The target is a glutamine amidotransferase domain-containing protein from the Parcubacteria group.

Target sequence: MLGVIISGSIHHVAEDNNKKWGKALFGFIQQHYDRIPILGVCYGHQALAFALGGDVEANKQGREVGTTQIFLTDEAQTDKLFFGFDSANFVQESHSDHIVALPKGAILLAYNQLSPNQAFRIGKSWGIQFHPELTPPLFNQLLKGRVESLIANNELEEAKKIEKAIAGIKDCSMAIEVLKRFILHCMEGKDD

Starting binder: MKISLSQKQLAKIVAEAGGDKFKIIIIGVDDEEIFQRIAQIAMEEAKKNGKTIQVITIKDEKSQ

Predicted starting complex, target first:
Amino acid sequence: MLGVIISGSIHHVAEDNNKKWGKALFGFIQQHYDRIPILGVCYGHQALAFALGGDVEANKQGREVGTTQIFLTDEAQTDKLFFGFDSANFVQESHSDHIVALPKGAILLAYNQLSPNQAFRIGKSWGIQFHPELTPPLFNQLLKGRVESLIANNELEEAKKIEKAIAGIKDCSMAIEVLKRFILHCMEGKDD
Amino acid sequence: MKISLSQKQLAKIVAEAGGDKFKIIIIGVDDEEIFQRIAQIAMEEAKKNGKTIQVITIKDEKSQ
Repeated sequence: MLGVIISGSIHHVAEDNNKKWGKALFGFIQQHYDRIPILGVCYGHQALAFALGGDVEANKQGREVGTTQIFLTDEAQTDKLFFGFDSANFVQESHSDHIVALPKGAILLAYNQLSPNQAFRIGKSWGIQFHPELTPPLFNQLLKGRVESLIANNELEEAKKIEKAIAGIKDCSMAIEVLKRFILHCMEGKDD
Repeated sequence: MKISLSQKQLAKIVAEAGGDKFKIIIIGVDDEEIFQRIAQIAMEEAKKNGKTIQVITIKDEKSQ
């Protein structure tokens, strides 16, 4: 049994559309999303949507960074990855682009005010905007490094924004469970 | 083992997916720490469930 995870990146899907790497990735998604379980994480969430006809743009409201809330839809309660959680959940976010239009046939699973398309399902595949792999200590370490870089480049207002985000980092138990459920789903190999 | 992303490589891996072993391909675009953390979680979940898993990491060296 095969599962695929497309991880995060500093890339932008619109720019990758003109590159050999991007064409190979988007072609793979187009060919397999309804045959093979694919989980797109952050960039991969956007790439999954973009490859299947969705639209991805820079978020006009700015970067979403830190621990934020997302809200599960009613459809999430019968979804193999999202069932059984409360409506509101904390997740780790770090992104400047977001999906502005889901591809046809997608089912929205989570949203928030800043980015309305936080998670979706299409075919046998899922996209999630948040980072389920980032524990509070790891995310703290990564954001502190960003603060140091921003201060070194005299970007003090952005550094203050990230420092506030560091102070708000929390555990995100739903997010890691969603990743684990995806892995278990791939290992089950069931025909249903 | 690092494998450059190409349509031929991906097609070959998909064609071989019908075996007894479970395979998870992690496509890491540019951040090795992120996909190594995901790979660690995948291996831990497989071990908890008594499953043999092969984690294949694909990174595009040209995306730099």

All structures and outcomes here come from computing the interface, not from experiments.

The first step edits Lys23 to Leu in the binder's first strand and is predicted to weaken binding. Lys23 makes backbone hydrogen bonds with target Met1 and Gly3. Leu rests against target Met1 and Val4, but its backbone pairs with Gly3 and Ile5 as the pose shifts. The altered strand pairing may cost more than the nonpolar contacts return.

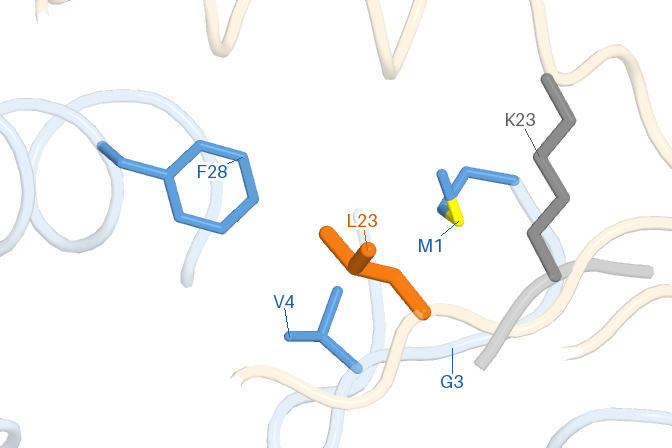
Lys23 to Leu near target Met1, Gly3 and Val4, with the old binder overlaid on the new pose, the old side chain gray, the new one orange and target residues blue. Dashes in these pictures mark polar contacts in a single prediction; the text counts only contacts that most of the models share.

Ile24 to Leu, next along that strand, is predicted to strengthen binding. Ile touches target Ile5 and Ile183, whereas Leu covers Gly3 and Ile5, and binder Phe22 picks up target Ile183 and Cys186. Leu branches farther from the backbone, which may suit the space over a glycine. This design becomes the template, the basis for further edits.

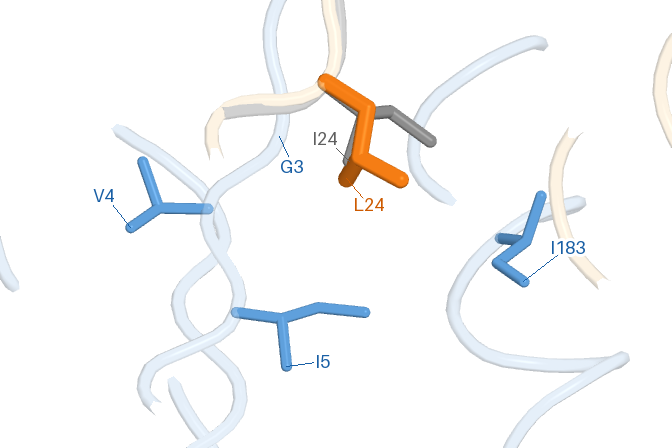
Ile24 to Leu, with target Gly3, Val4, Ile5 and Ile183.

Combining Gln7 to Leu, Asp30 to His, Ile34 to Lys and Ala42 to Ile underperforms badly in silico. In the template, loop residue Asp30 hydrogen-bonds to target Ser9 and the Ile10 backbone, while the helical Gln7, Ile34 and Ala42 touch target Ala24, Glu133 and Ile183, respectively. The variant cannot be placed reliably, so there are no new contacts to explain the drop.

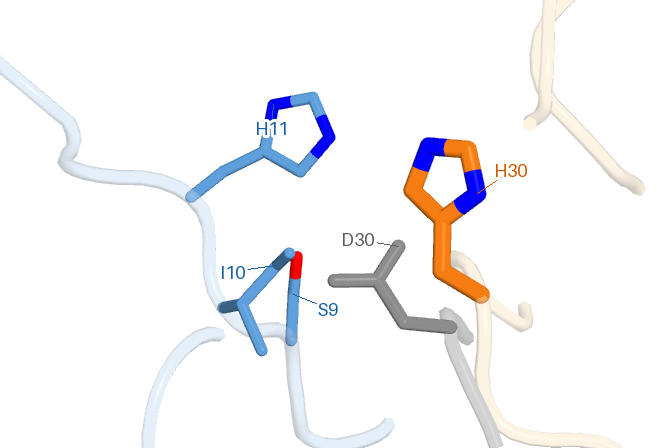
Asp30 to His, with target Ser9, Ile10 and His11.

Gln7 to Asn, Ala17 to Leu, Ala42 to Ile and Ala46 to Arg, all in the binder's helices, are together predicted to diminish binding sharply. The three alanines lie by target Leu2, Ile183 and, marginally, Met187. Enlarging them could crowd the interface, but again no trustworthy pose emerges to show it.

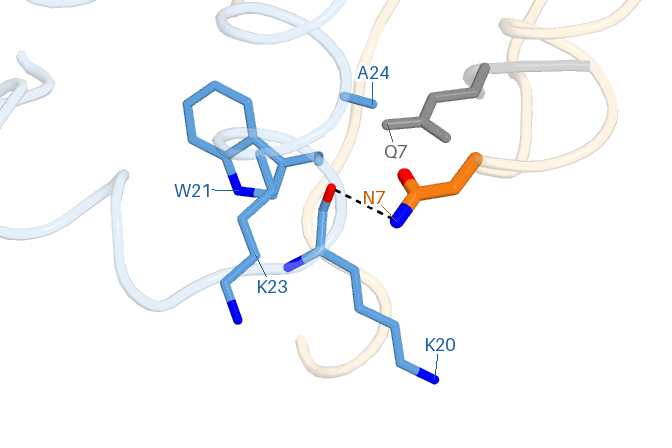
Gln7 to Asn, with target Lys20, Trp21, Lys23 and Ala24.

The next step pairs Val29 to Pro with Ile34 to Val, and predicted binding is essentially unchanged. At the end of the first strand, Val29 only grazes target Ser7 and Gly8, while Pro reaches Ser9, His11, Trp21 and Tyr43. In the second helix, the shorter Val34 loses most of its contact with target Glu133. Gain and loss may cancel, and the template stays.

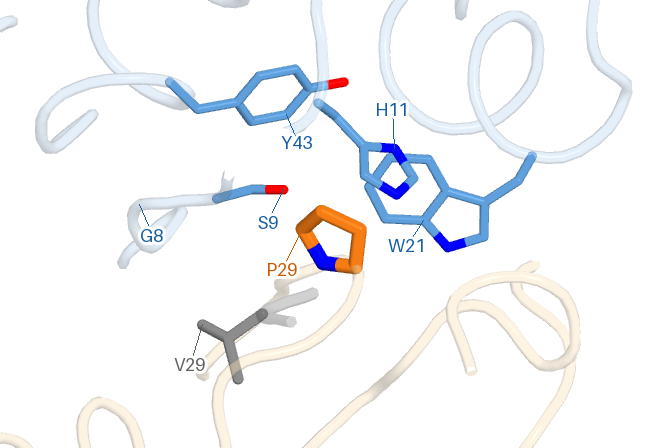
Val29 to Pro, with the old binder overlaid on the new pose, near target Ser9, His11, Trp21 and Tyr43.

With Leu5 to Trp and Ala42 to Ile, the design is predicted to bind more weakly. Neither larger side chain finds a new partner: position 5 still meets target Trp21, Ala24 and Leu25, and position 42 still meets Ile183. Binder Phe22 loses target Ile183, and binder Arg37 loses a hydrogen bond to the target's Glu133 backbone, so the bulk may disturb the fit elsewhere.

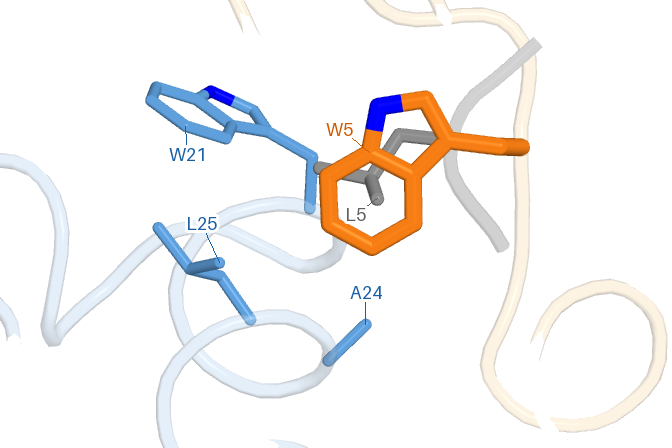
Leu5 to Trp, with target Trp21, Ala24 and Leu25.

A step combining Ala17 to Met, Phe22 to Leu, Lys23 to Tyr and Ile41 to Leu underperforms in silico. Phe22 bridges target Met1, Ile183, Cys186 and Met187, but Leu sits over Gly3 and Ile5 instead. Met17 loses target Leu2, and Leu41 only brushes the helix where Ile held target Ile176 and Leu179. The strand pairing slides just as it did with Leu23, suggesting that Lys23 helps set the register.

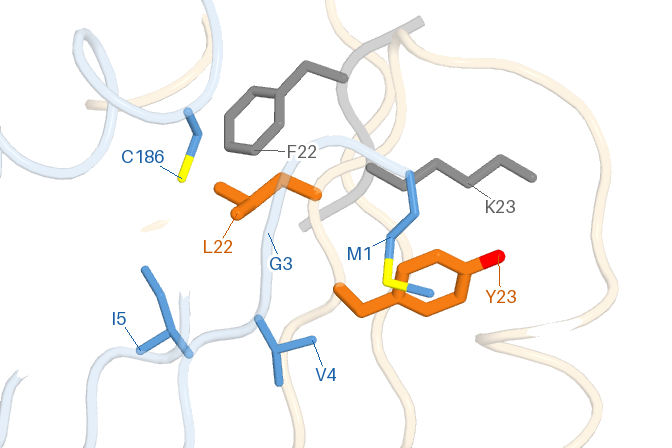
Phe22 to Leu and Lys23 to Tyr, with the old binder overlaid on the new pose, near target Met1, Gly3, Ile5 and Cys186.

Leu24 to Val is predicted to weaken binding. Val keeps target Ile5 but no longer reaches Gly3, and binder Phe22 loses target Ile183. Both beta-branched residues, Ile and Val, trail Leu here, so the site seems to prefer a nonpolar side chain that spans Gly3 and Ile5.

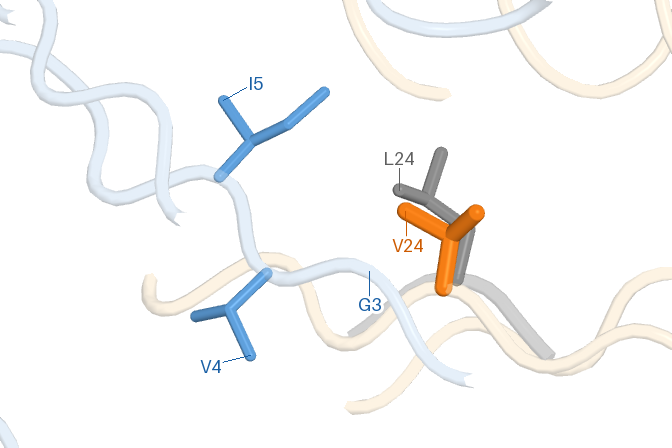
Leu24 to Val, with target Gly3, Val4 and Ile5.

In the first helix, Ser6 to Leu with Ala11 to Glu is predicted to boost binding. Ser6 has no lasting partner, whereas Leu settles against target Trp21, Ala24 and Leu25, taking over Trp21 from binder Leu5. Position 11 makes no stable target contact either way. Covering the nonpolar patch is the likelier cause, though the edits are not tested separately. Both enter the template.

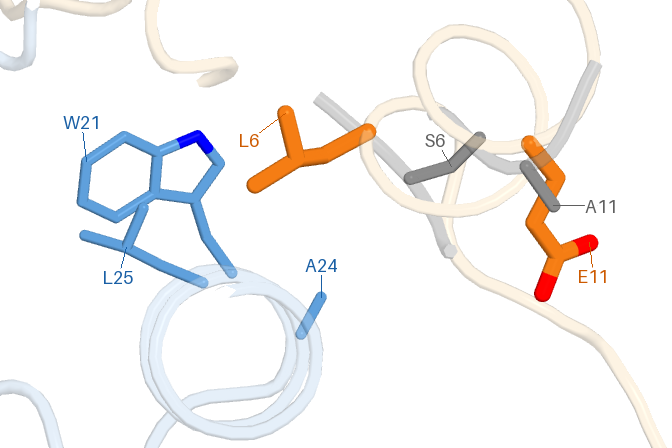
Ser6 to Leu and Ala11 to Glu, with target Trp21, Ala24 and Leu25.

Leu24 to Met, Ile25 to Val, Glu32 to Gln and Ala46 to Met give a design predicted to bind more tightly. Met24 keeps target Gly3 and Ile5 and adds Ile183 and Cys186. In the second helix, Met46 lies against target Ile183 and Met187, where Ala only skimmed Met187. Val25 retains its backbone pairing but loses target Val4, and loop residue Gln32 just reaches target Ser9 and Ile10. The flexible methionines plausibly fill nonpolar space beside the target helix, but no edit is isolated. All four carry forward.

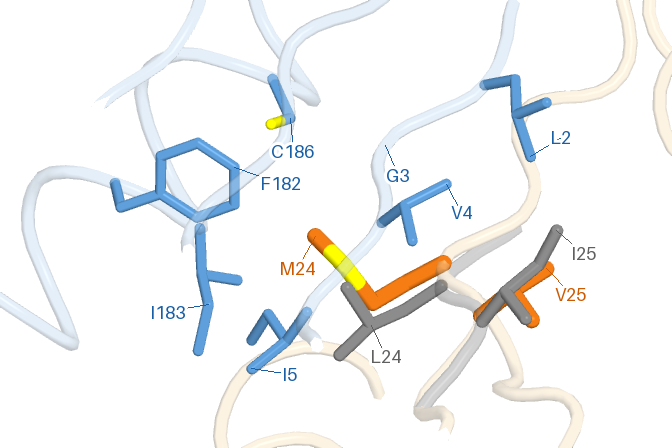
Leu24 to Met and Ile25 to Val, with target Leu2, Gly3, Ile5, Ile183 and Cys186.

Gln7 to Leu plus Asp31 to Phe is predicted to weaken binding greatly. Phe gives the loop contacts with target Ser9 and Ile10 that Asp31 lacked, while position 7 still only grazes target Ala24. However, binder Ser4 loses target Lys20, binder Leu6 loses target Leu25, and the binder's Ile27 backbone loses a hydrogen bond to target Ser7. These losses may outweigh the added packing.

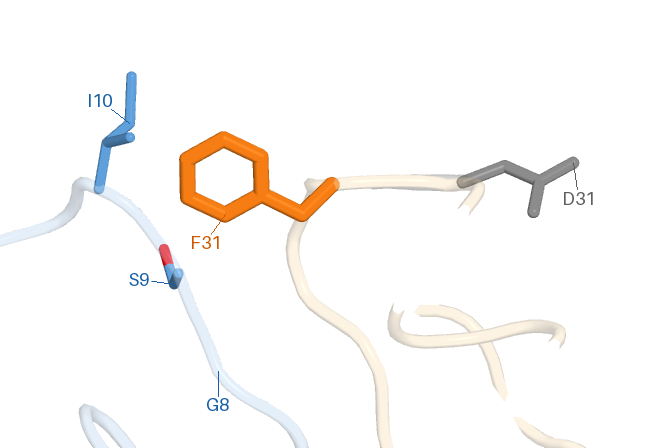
Asp31 to Phe, with the old binder overlaid on the new pose, near target Gly8, Ser9 and Ile10.

Pairing Gln7 to Leu with Val29 to Pro underperforms by a wide margin in silico. In this template Val29 touches target His11 and Trp21, which Pro trades for Ser9. Leu7 remains at the edge of target Ala24. Pro was tolerated in an earlier background, so suspicion leans toward Leu7, although the lost aromatic contacts could also matter.

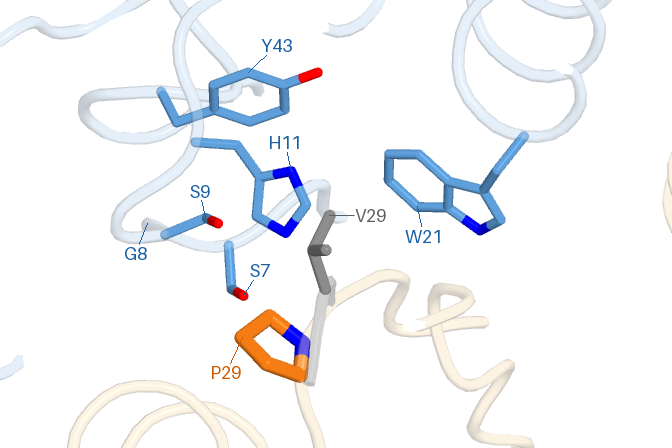
Val29 to Pro, with target Ser9, His11, Trp21 and Tyr43.

Val29 to Ile, Gln32 to Leu, Glu33 to Asp and Glu45 to Lys are jointly predicted to diminish binding severely. Ile29 adds target Ser9 and Tyr43, while positions 32 and 33 lose their faint contacts. In the second helix, Glu45 forms a salt bridge with target Lys180, and Lys replaces that with two neighboring positive charges. The charge reversal is a plausible cause, though it is not isolated.

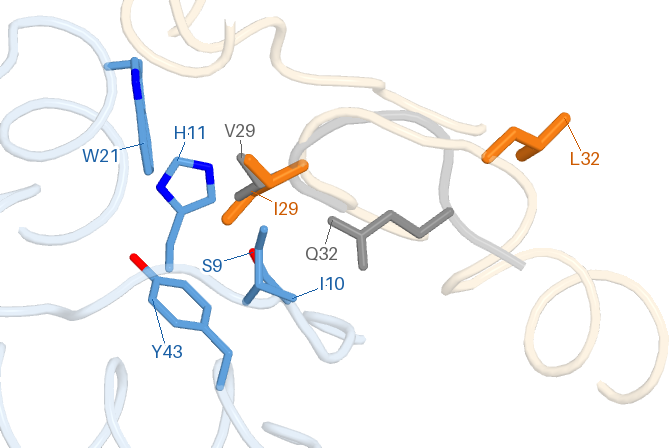
Val29 to Ile and Gln32 to Leu, with target Ser9, Ile10, His11, Trp21 and Tyr43.

With Gln7 to Met alone, the design is predicted to bind far more weakly. Met sits more firmly on target Ala24 than Gln does, yet binder Ser4, Leu6 and Ile27 suffer the same losses seen with Leu7 and Phe31. Gln may help seat the first helix, although its own slight contact does not explain so large an effect.

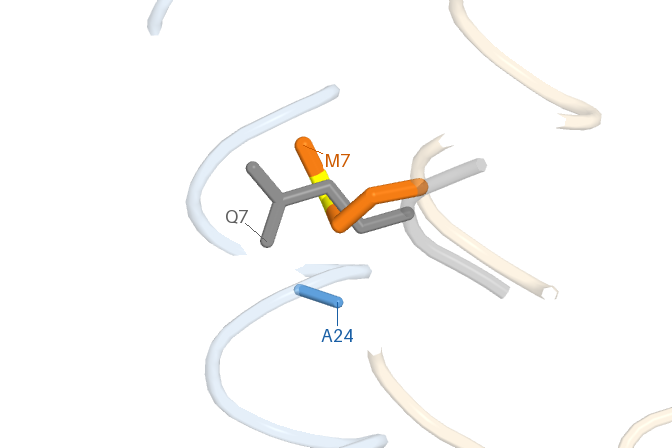
Gln7 to Met, with target Ala24.

Ser4 to Trp, in the loop before the first helix, underperforms in silico. Ser rests against target Lys20, whereas Trp finds no stable partner. Binder Leu6 also loses target Leu25, and binder Ile13 and Ala17 lose target Leu2. Serine often caps the start of a helix, so replacing it may unsettle this one.

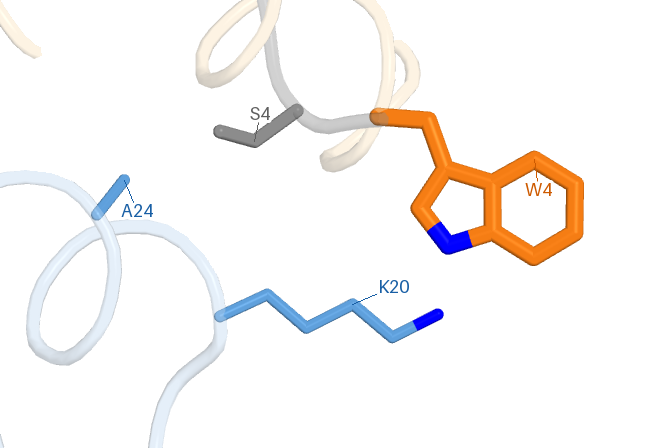
Ser4 to Trp, with target Lys20 and Ala24.

A step with Met24 to Gln, Val29 to Leu, Phe35 to Glu and Glu45 to Tyr is predicted to weaken binding greatly. Gln24 hydrogen-bonds to the target's Gly3 backbone but gives up Ile5, Ile183 and Cys186. Leu29 swaps target His11 and Trp21 for Ser9 and Tyr43, Glu35 loosens the contact with target Ser7, and Tyr45 cannot form the salt bridge to target Lys180. Lost nonpolar packing and lost charge pairing may both contribute.

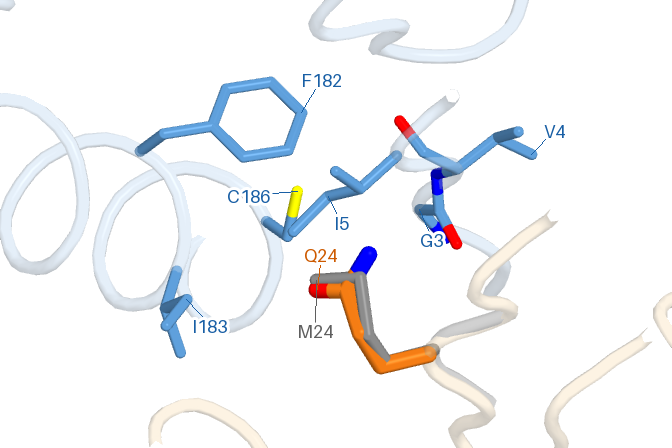
Met24 to Gln, with target Gly3, Ile5, Ile183 and Cys186.

The best design carries Ser6 to Leu, Ala11 to Glu, Ile24 to Met (by way of Leu), Ile25 to Val, Glu32 to Gln and Ala46 to Met. It is predicted to bind far more tightly than the start, with a confidently modelled interface.

Final binder: MKISLLQKQLEKIVAEAGGDKFKMVIIGVDDQEIFQRIAQIAMEEMKKNGKTIQVITIKDEKSQ

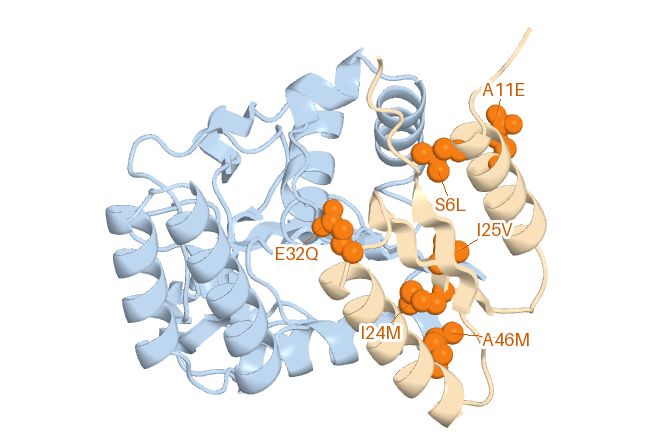
The whole final complex, with the target pale blue, the binder pale orange and side chains that differ from the start as orange spheres.

For this target, the predictions favor a binder strand whose backbone at positions 23, 25 and 27 pairs with target Met1, Gly3, Ile5 and Ser7, flanked by nonpolar packing. On one side, binder Leu6 covers target Trp21, Ala24 and Leu25, while binder Leu10 and Val14 meet target Phe28. On the other, binder Phe22 and long nonpolar side chains at 24 and 46 cover the patch formed by target Ile183, Cys186 and Met187, with an acidic residue at binder position 45 facing target Lys180.

The predictions also favor keeping binder Ser4, Gln7 and Lys23, where more hydrophobic replacements fare worse even as single edits. They disfavor beta-branched residues at 24 and, on the weaker evidence of combined edits, a polar residue at 24, Ile at 42 and loss of the negative charge at 45.